# Design review of a nanobody against glutaredoxin

The site on glutaredoxin poses a problem of mixed chemistry. A loop carrying serine, phenylalanine and cysteine runs into a helix that presents proline, valine and arginines, so a binder must accommodate nonpolar side chains, polar backbone and positive charge within one small patch.

Target sequence: MTDVEIYVKSFCPYCVRARRLLEEKRVSFVEYPVDADPAKRQEMIQRAKGRTTVPQIFIGGHHVGGCDDLHALERAGELDALLAA

Starting nanobody (VHH) sequence: QVQLVESGGGLVQPGGSLRLSCVASGFTFSSRIYTESGWFRQAPGKEREGLSRIDSSSRSYTSYSDSVKGRFTISRDNAKNTVYLQMNSLKPEDTAVYYCARLELDVLTDEYSFYWGQGTQVTVSS

A model of the two together, with the target as the first chain:
């Protein structure tokens, strides 16, 4: 089972889009609310090598990027393999 | 376009309760439109702070900031197009202008809009 983590905030359209794609894949994922938890915000920035925007998505510890990056993997037919690895 | 009108603010003593209402109008219900509604507040000299949200899913997923969790409850009544914030155990630090907000996302086009109310004053003081 591949661990999926997503850093999010409330009222974030890109976070909603990313969540919906992950839900369509029927994978379990953990959401970290960076607007409710300042420690998670700092963790996100560190893991994402300085990126400060949400969402930030990690699959099996690998930094996929944001919403556009996740959808690019899906368009390329690569997302299912990452989720299954 | 969507308009949001808050009501229910006022002066209350510490330990008291208030219920805020946010009436939405000018929108069309659609399963194609995902919505998220919530409450923010802004005290003088401070940044606007998010307090709570509720979405349009059948489960009505909610979340709360740590500063209000356990004291404030968000809910909605879709028949009245209204979102509520029940505020209990009020403290002087809850004094602020309270705003409701709404995000609408078209799930087919990915277009989105944010709407804000004009705000309602809440003052907690003895």
């Amino acid at each position: 089972m591949t661990d999926v983590e997503i850093y999010v905030k409330s009222f974030c359209p890109y976070c909603v889009r990313a969540r919906r794609l992950l839900e369509e894949k029927r994978v379990s994922f953990v959401e970290y609310p960076v607007d409710a938890d300042p420690a998670k915000r700092q963790e996100m920035i560190q893991r994402a090598k300085g990126r400060t925007t949400v969402p930030q998505i990690f699959i099996g510890g690998h930094h996929v990027g944001g919403c556009d990056d996740l959808h690019a993997l899906e368009r390329a037919g690569e997302l299912d393999a990452l989720l299954a690895a | 376009q969507v308009q949001l009108v808050e009501s229910g603010g006022g002066l209350v003593q510490p330990g008291g309760s208030l219920r805020l209402s946010c009436v939405a109008s000018g929108f069309t219900f659609s399963s194609r439109i995902y919505t998220e509604s919530g409450w923010f507040r802004q005290a003088p000299g401070k940044e606007r702070e998010g307090l709570s949200r509720i979405d349009s899913s059948s489960r009505s997923y909610t979340s709360y900031s740590d500063s209000v969790k356990g004291r404030f409850t968000i809910s909605r009544d879709n028949a009245k197009n209204t979102v509520y914030l029940q505020m209990n155990s009020l403290k002087p630090e809850d004094t602020a202008v309270y705003y409701c907000a709404r995000l609408e996302l078209d799930v087919l086009t990915d277009e989105y809009s944010f709407y804000w109310g004009q705000g309602t004053q809440v003052t907690v003081s003895s």

Numbering is sequential along each chain and follows no antibody scheme. All structures and changes in binding described here were predicted, not measured. Each step was made on the working design, the best so far, and compared with it.

Step 1. The predicted affinity conferred by D110G and F114E, both in CDR3, trailed that of the working design. D110 had formed a salt bridge with target R17, and F114 had rested against target F11 and P13. The variant could not be placed reliably, but removing a charge pair and putting a carboxylate beside nonpolar rings were both plausible costs.

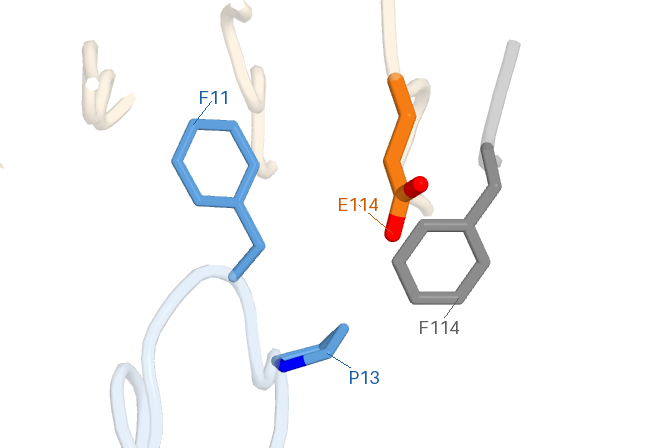
F114E beside target F11 and P13, with the old side chain gray, the new one orange and target residues blue. Throughout, dashed lines are the polar contacts of just the one model drawn; some don't hold up in repeat predictions, and the text doesn't count them.

Step 2. Computed affinity after R53G and Y112F stood about level with that of the working design, which was retained. In CDR2, glycine gave up the arginine's contact with target S10 and only grazed target F11, while framework S63 gained a hydrogen bond to that serine. In CDR3, F112 still covered target P13, suggesting that the tyrosine hydroxyl was dispensable.

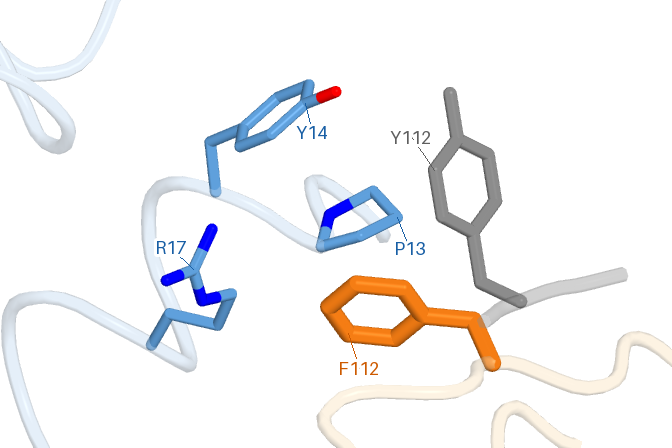
Y112F with target P13, Y14 and R17.

Step 3. There was reason to expect that Y34R in CDR1 and L103F in CDR3 made binding much weaker. Y34 had lain against target V16, and L103 against target F11 and P13. No dependable pose emerged. Added positive charge near the target's arginines or crowding by the larger ring could have been responsible.

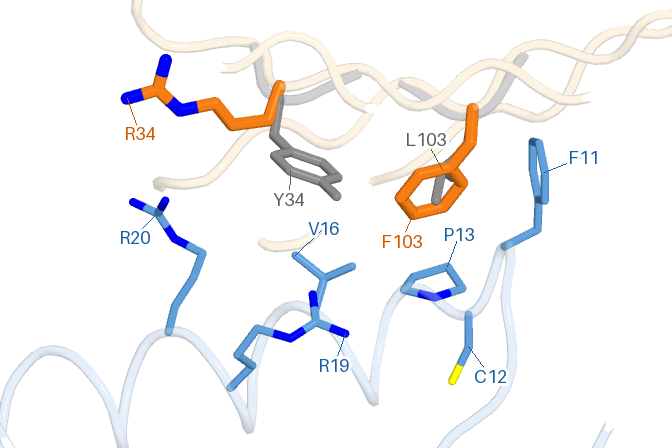
L103F and Y34R laid onto the earlier design's pose, with target F11, C12, P13, V16, R19 and R20.

Step 4. The modelled outcome of R53S and F114Y was a more stable complex, and both were carried forward. Where arginine had simply leaned on target S10, S53 hydrogen-bonded to it and contacted target F11, and binder S63 also bonded to that serine. Y114 kept the ring contacts with target F11 and P13 and added a hydrogen bond to the F11 backbone. Either substitution may have helped by pairing polar groups at the edge of the nonpolar patch.

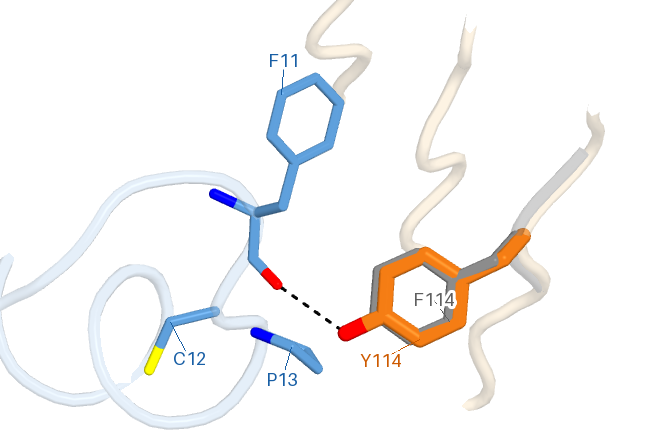
F114Y with target F11, C12 and P13.

Step 5. The binder with G38M in CDR1 and A101W in CDR3 was predicted to bind far less avidly than the working design. G38 had skimmed target F11, and A101 had sat against it. The variant's placement was uncertain, but the larger side chains probably filled space that the target's ring needed.

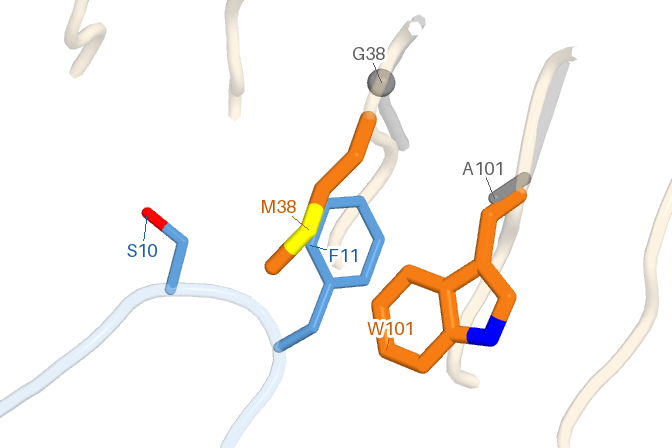
G38M and A101W laid onto the earlier design's pose, with target S10 and F11.

Step 6. The predicted affinity conferred by Y61I and D110W exceeded that of the working design, and both were kept. Position 61 in CDR2 made no lasting target contact before or after. W110 exchanged the salt bridge with target R17 for packing against both R17 and R20, plausibly because a broad indole suits arginine side chains. Binder E36 also gained contact with target S10, and binder L105 with target P13.

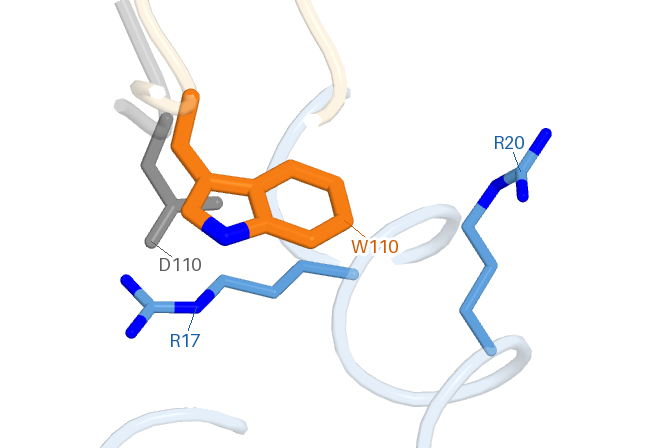
D110W with target R17 and R20.

Step 7. Computed affinity after A101G and Y112L stood far below that of the working design. The substitutions removed the methyl group that met target F11 and the aromatic ring that met target P13. Looser packing was a reasonable inference, although there was no trustworthy pose to confirm it.

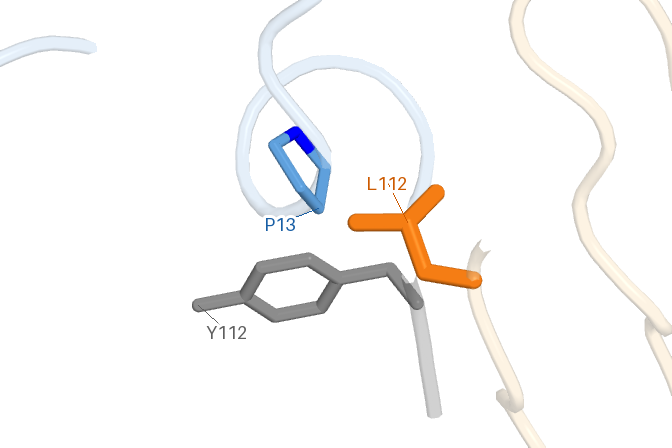
Y112L with target P13.

Step 8. There was reason to expect that S37T and Y112V made binding weaker. Position 37 in CDR1 remained at the fringe of target F11. V112 still reached target P13, but binder Y114 lost its hydrogen bond to the target backbone. A short, branched residue may have supported this part of CDR3 less well than a ring.

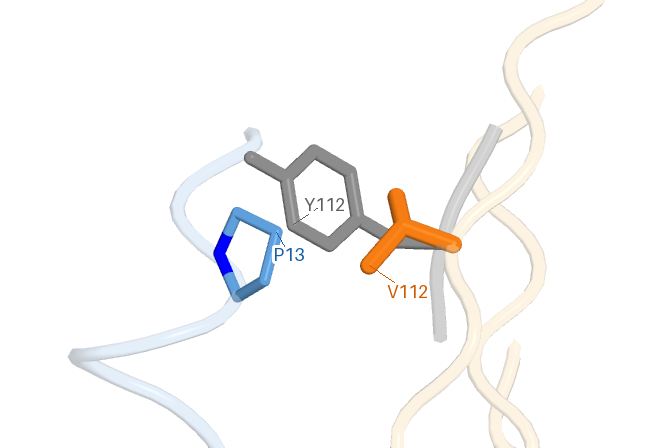
Y112V with target P13.

Step 9. The modelled outcome of L105F and Y114K was a much less stable complex. In CDR3, L105 had covered target P13 and V16, whereas F105 met V16 and R17. K114 kept the backbone hydrogen bond to target F11 but no longer packed against that residue, and binder L103 lost target P13. The hydrogen bond apparently could not make up for the disturbed nonpolar contacts.

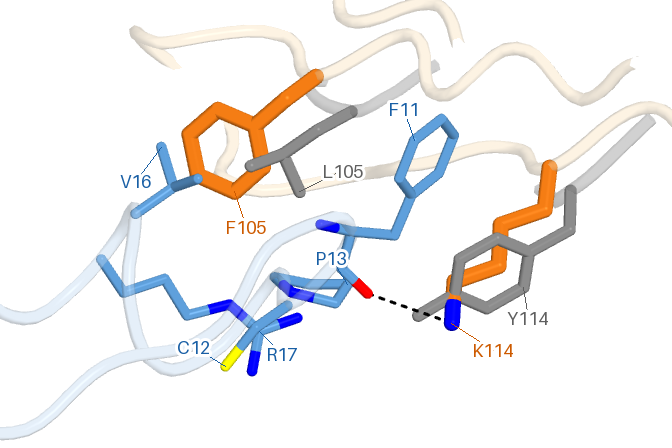
L105F and Y114K with target F11, C12, P13, V16 and R17.

Step 10. The binder with S37D and Y114R was expected to bind less avidly than the working design. D37, like serine, only brushed target F11. R114 preserved the hydrogen bond to the target backbone but lost the packing against both F11 and P13, again suggesting that the tyrosine ring mattered.

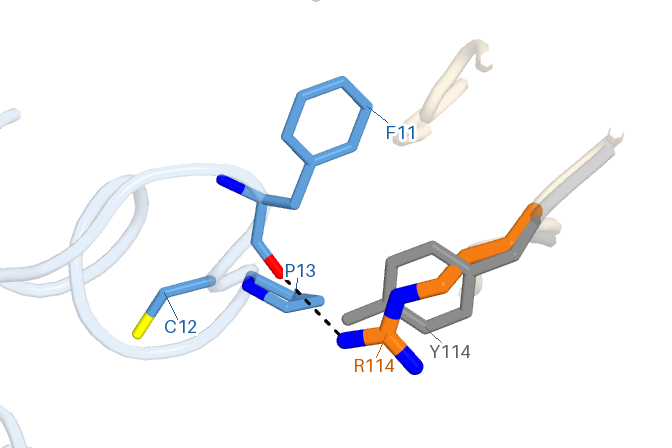
Y114R with target F11, C12 and P13.

Step 11. The predicted affinity conferred by E36R and Y112H trailed that of the working design by a wide margin. E36 in CDR1 had contacted target S10 and F11 and hydrogen-bonded to the F11 backbone. R36 retained only the packing against target F11, probably because arginine cannot replace a carboxylate as a hydrogen-bond acceptor. The more polar H112 stayed on target P13, and its share could not be separated.

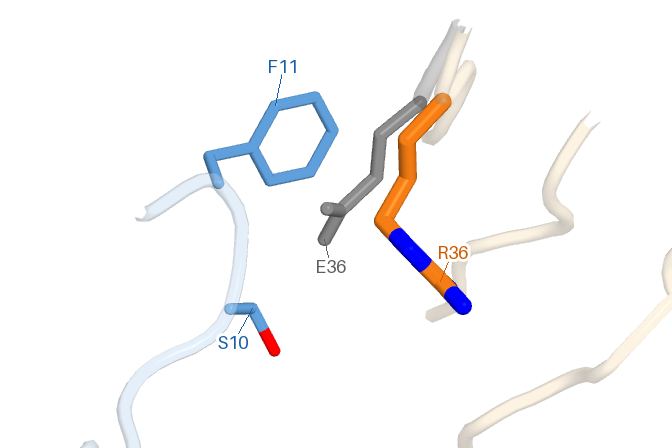
E36R with target S10 and F11.

Step 12. Computed affinity after L105V and Y112M stood far below that of the working design. The shorter V105 lost target V16 and scarcely reached target P13, while M112 kept its contact with that proline. Binder W110 picked up target V16, which apparently did not compensate for the shorter side chain and the missing ring.

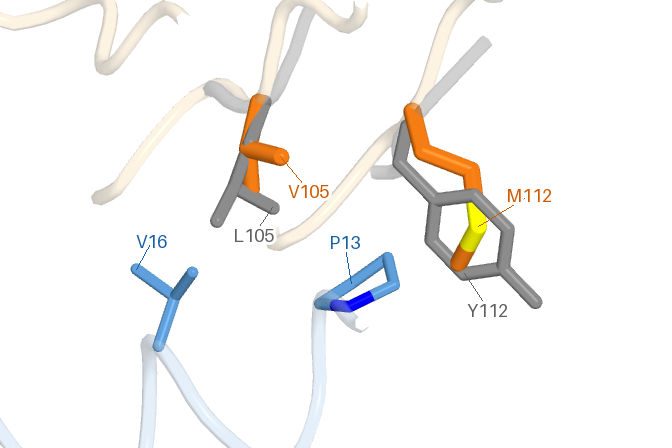
L105V and Y112M with target P13 and V16.

Step 13. There was reason to expect that W110D and S113T made binding weaker. D110 restored the salt bridge with target R17 but gave up target R20, and binder L105 slipped off target P13. Position 113 in CDR3 had no consistent target contact in either form. Together with step 6, this suggested that broad coverage at binder position 110 was worth more than the charge pair.

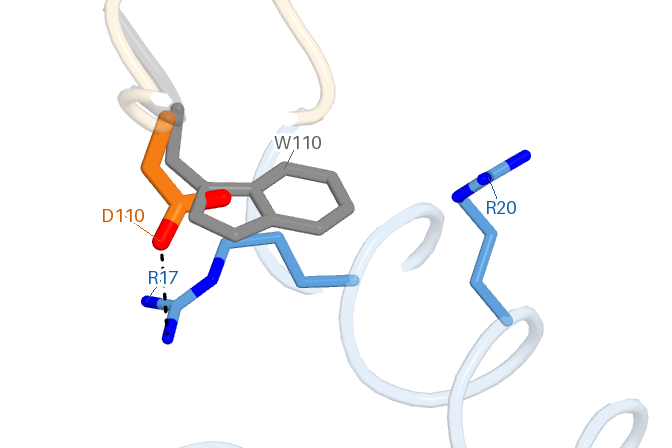
W110D with target R17 and R20.

Step 14. The modelled outcome of S37E and V107E was a more stable complex, and both entered the working design. In CDR3, E107 kept valine's contact with target R20 and added a salt bridge to it. E37 hardly met target F11, as before. The new charge pair was the likelier explanation, although neither substitution was tested alone.

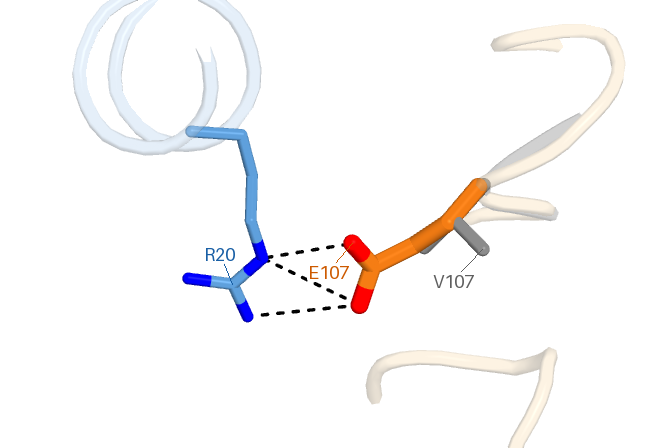
V107E with target R20.

Step 15. The binder with Y34F and Y112R was predicted to bind far less avidly than the working design. F34 still lay against target V16, and R112 against target P13, so the contacts did not explain the result. The missing hydroxyl at 34 and a positive charge replacing the ring at 112 both remained possible causes.

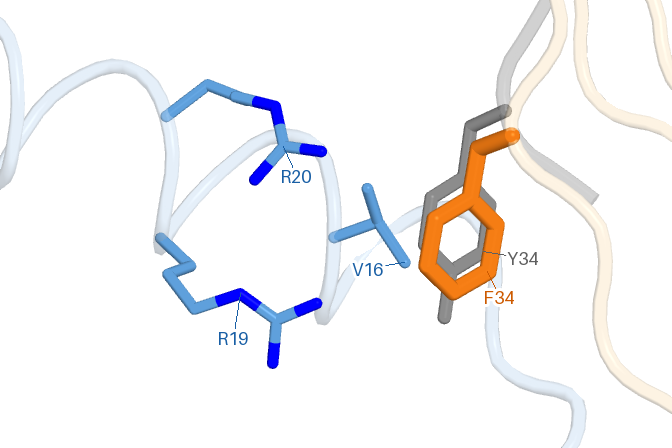
Y34F with target V16, R19 and R20.

Step 16. The predicted affinity conferred by Y112I and Y114W trailed that of the working design. I112 stayed on target P13. W114 still met target F11 but lost its backbone hydrogen bond and its contact with target P13. Binder S53 and S63 lost their bonds to target S10, and binder A101 left target F11, although binder K69 gained a hydrogen bond to the backbone of target A36. The bulkier indole may have shifted the interface.

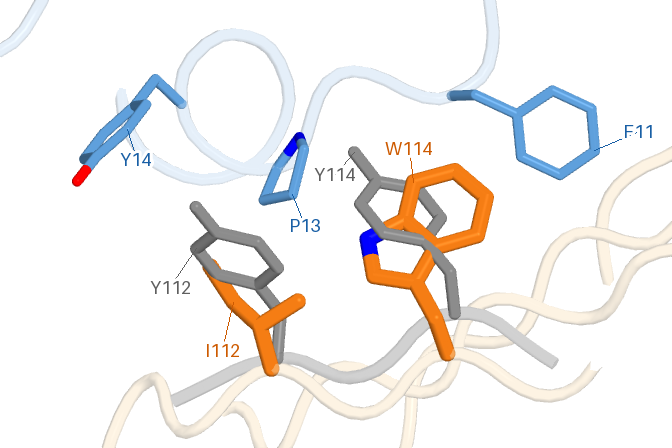
Y114W and Y112I with target F11, P13 and Y14.

Step 17. Computed affinity after W110D and Y112D stood far below that of the working design. Both aspartates formed salt bridges with target R17, and D110 also bonded to it through backbone. D112 still touched target P13, but position 110 lost target R20. The new polar contacts probably did not repay the loss of the rings and the cost of stripping water from the carboxylates.

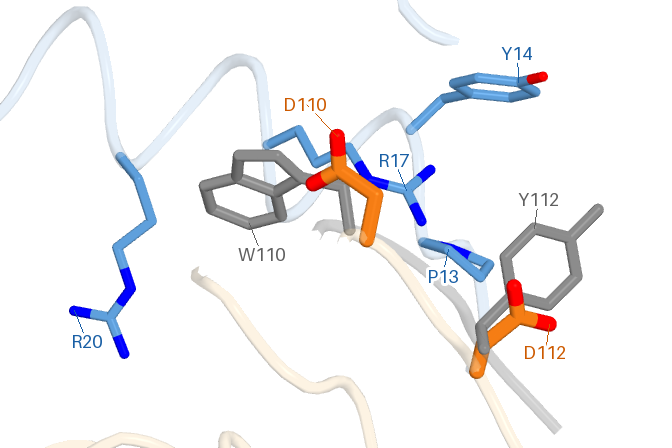
W110D and Y112D with target P13, Y14, R17 and R20.

Step 18. There was reason to expect that S53N and W110V made binding much weaker. N53 kept a hydrogen bond to target S10 but left target F11, and binder E36 and S63 lost their contacts with that serine. V110 reached target R17 but not R20. Binder R59 gained salt bridges with target E23 and E31 while approaching the like charge of target R19. Poorer fit at either the loop or the helix could have outweighed those new pairs.

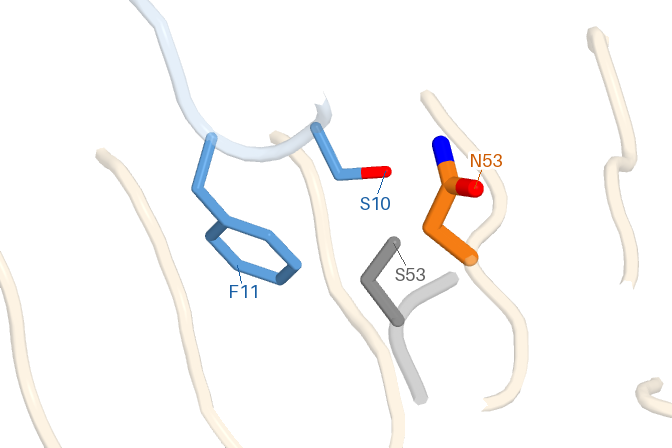
S53N with target S10 and F11.

The best design was the one reached in step 14, carrying S37E, R53S, Y61I, V107E, D110W and F114Y. Its predicted binding was far better than that of the starting nanobody, and its interface was modelled with confidence.

Final sequence: QVQLVESGGGLVQPGGSLRLSCVASGFTFSSRIYTEEGWFRQAPGKEREGLSSIDSSSRSITSYSDSVKGRFTISRDNAKNTVYLQMNSLKPEDTAVYYCARLELDELTWEYSYYWGQGTQVTVSS

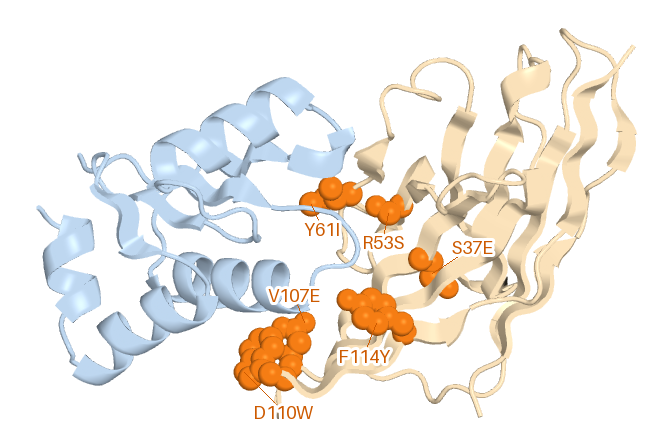
The final complex, with the target pale blue, the binder pale orange and side chains that differ from the start as orange spheres.

## What the target wants from a binder

Because substitutions came in pairs, the preferences at single positions are inferences. Around target F11 and P13, the predictions favored a close nonpolar lining of binder F40, A101, L103 and L105, with G38 left small. They favored tyrosine at binder position 114, which supplied both ring packing and a hydrogen bond to the target backbone, and tyrosine or phenylalanine at 112. The target loop's polar groups were best served by an acceptor at binder E36 and small hydroxyl side chains at binder S53 and S63.

Along the helix, the predictions favored binder Y34 against target V16, tryptophan at 110 across target R17 and R20, and glutamate at 107 paired with target R20. Binder positions 37 and 61 showed little direct role. The predictions argued against bulk at binder positions 38 and 101, arginine at 34 or 36, resizing the leucines at 103 and 105, charge or tryptophan at 114, and trading the rings at 110 and 112 for salt bridges.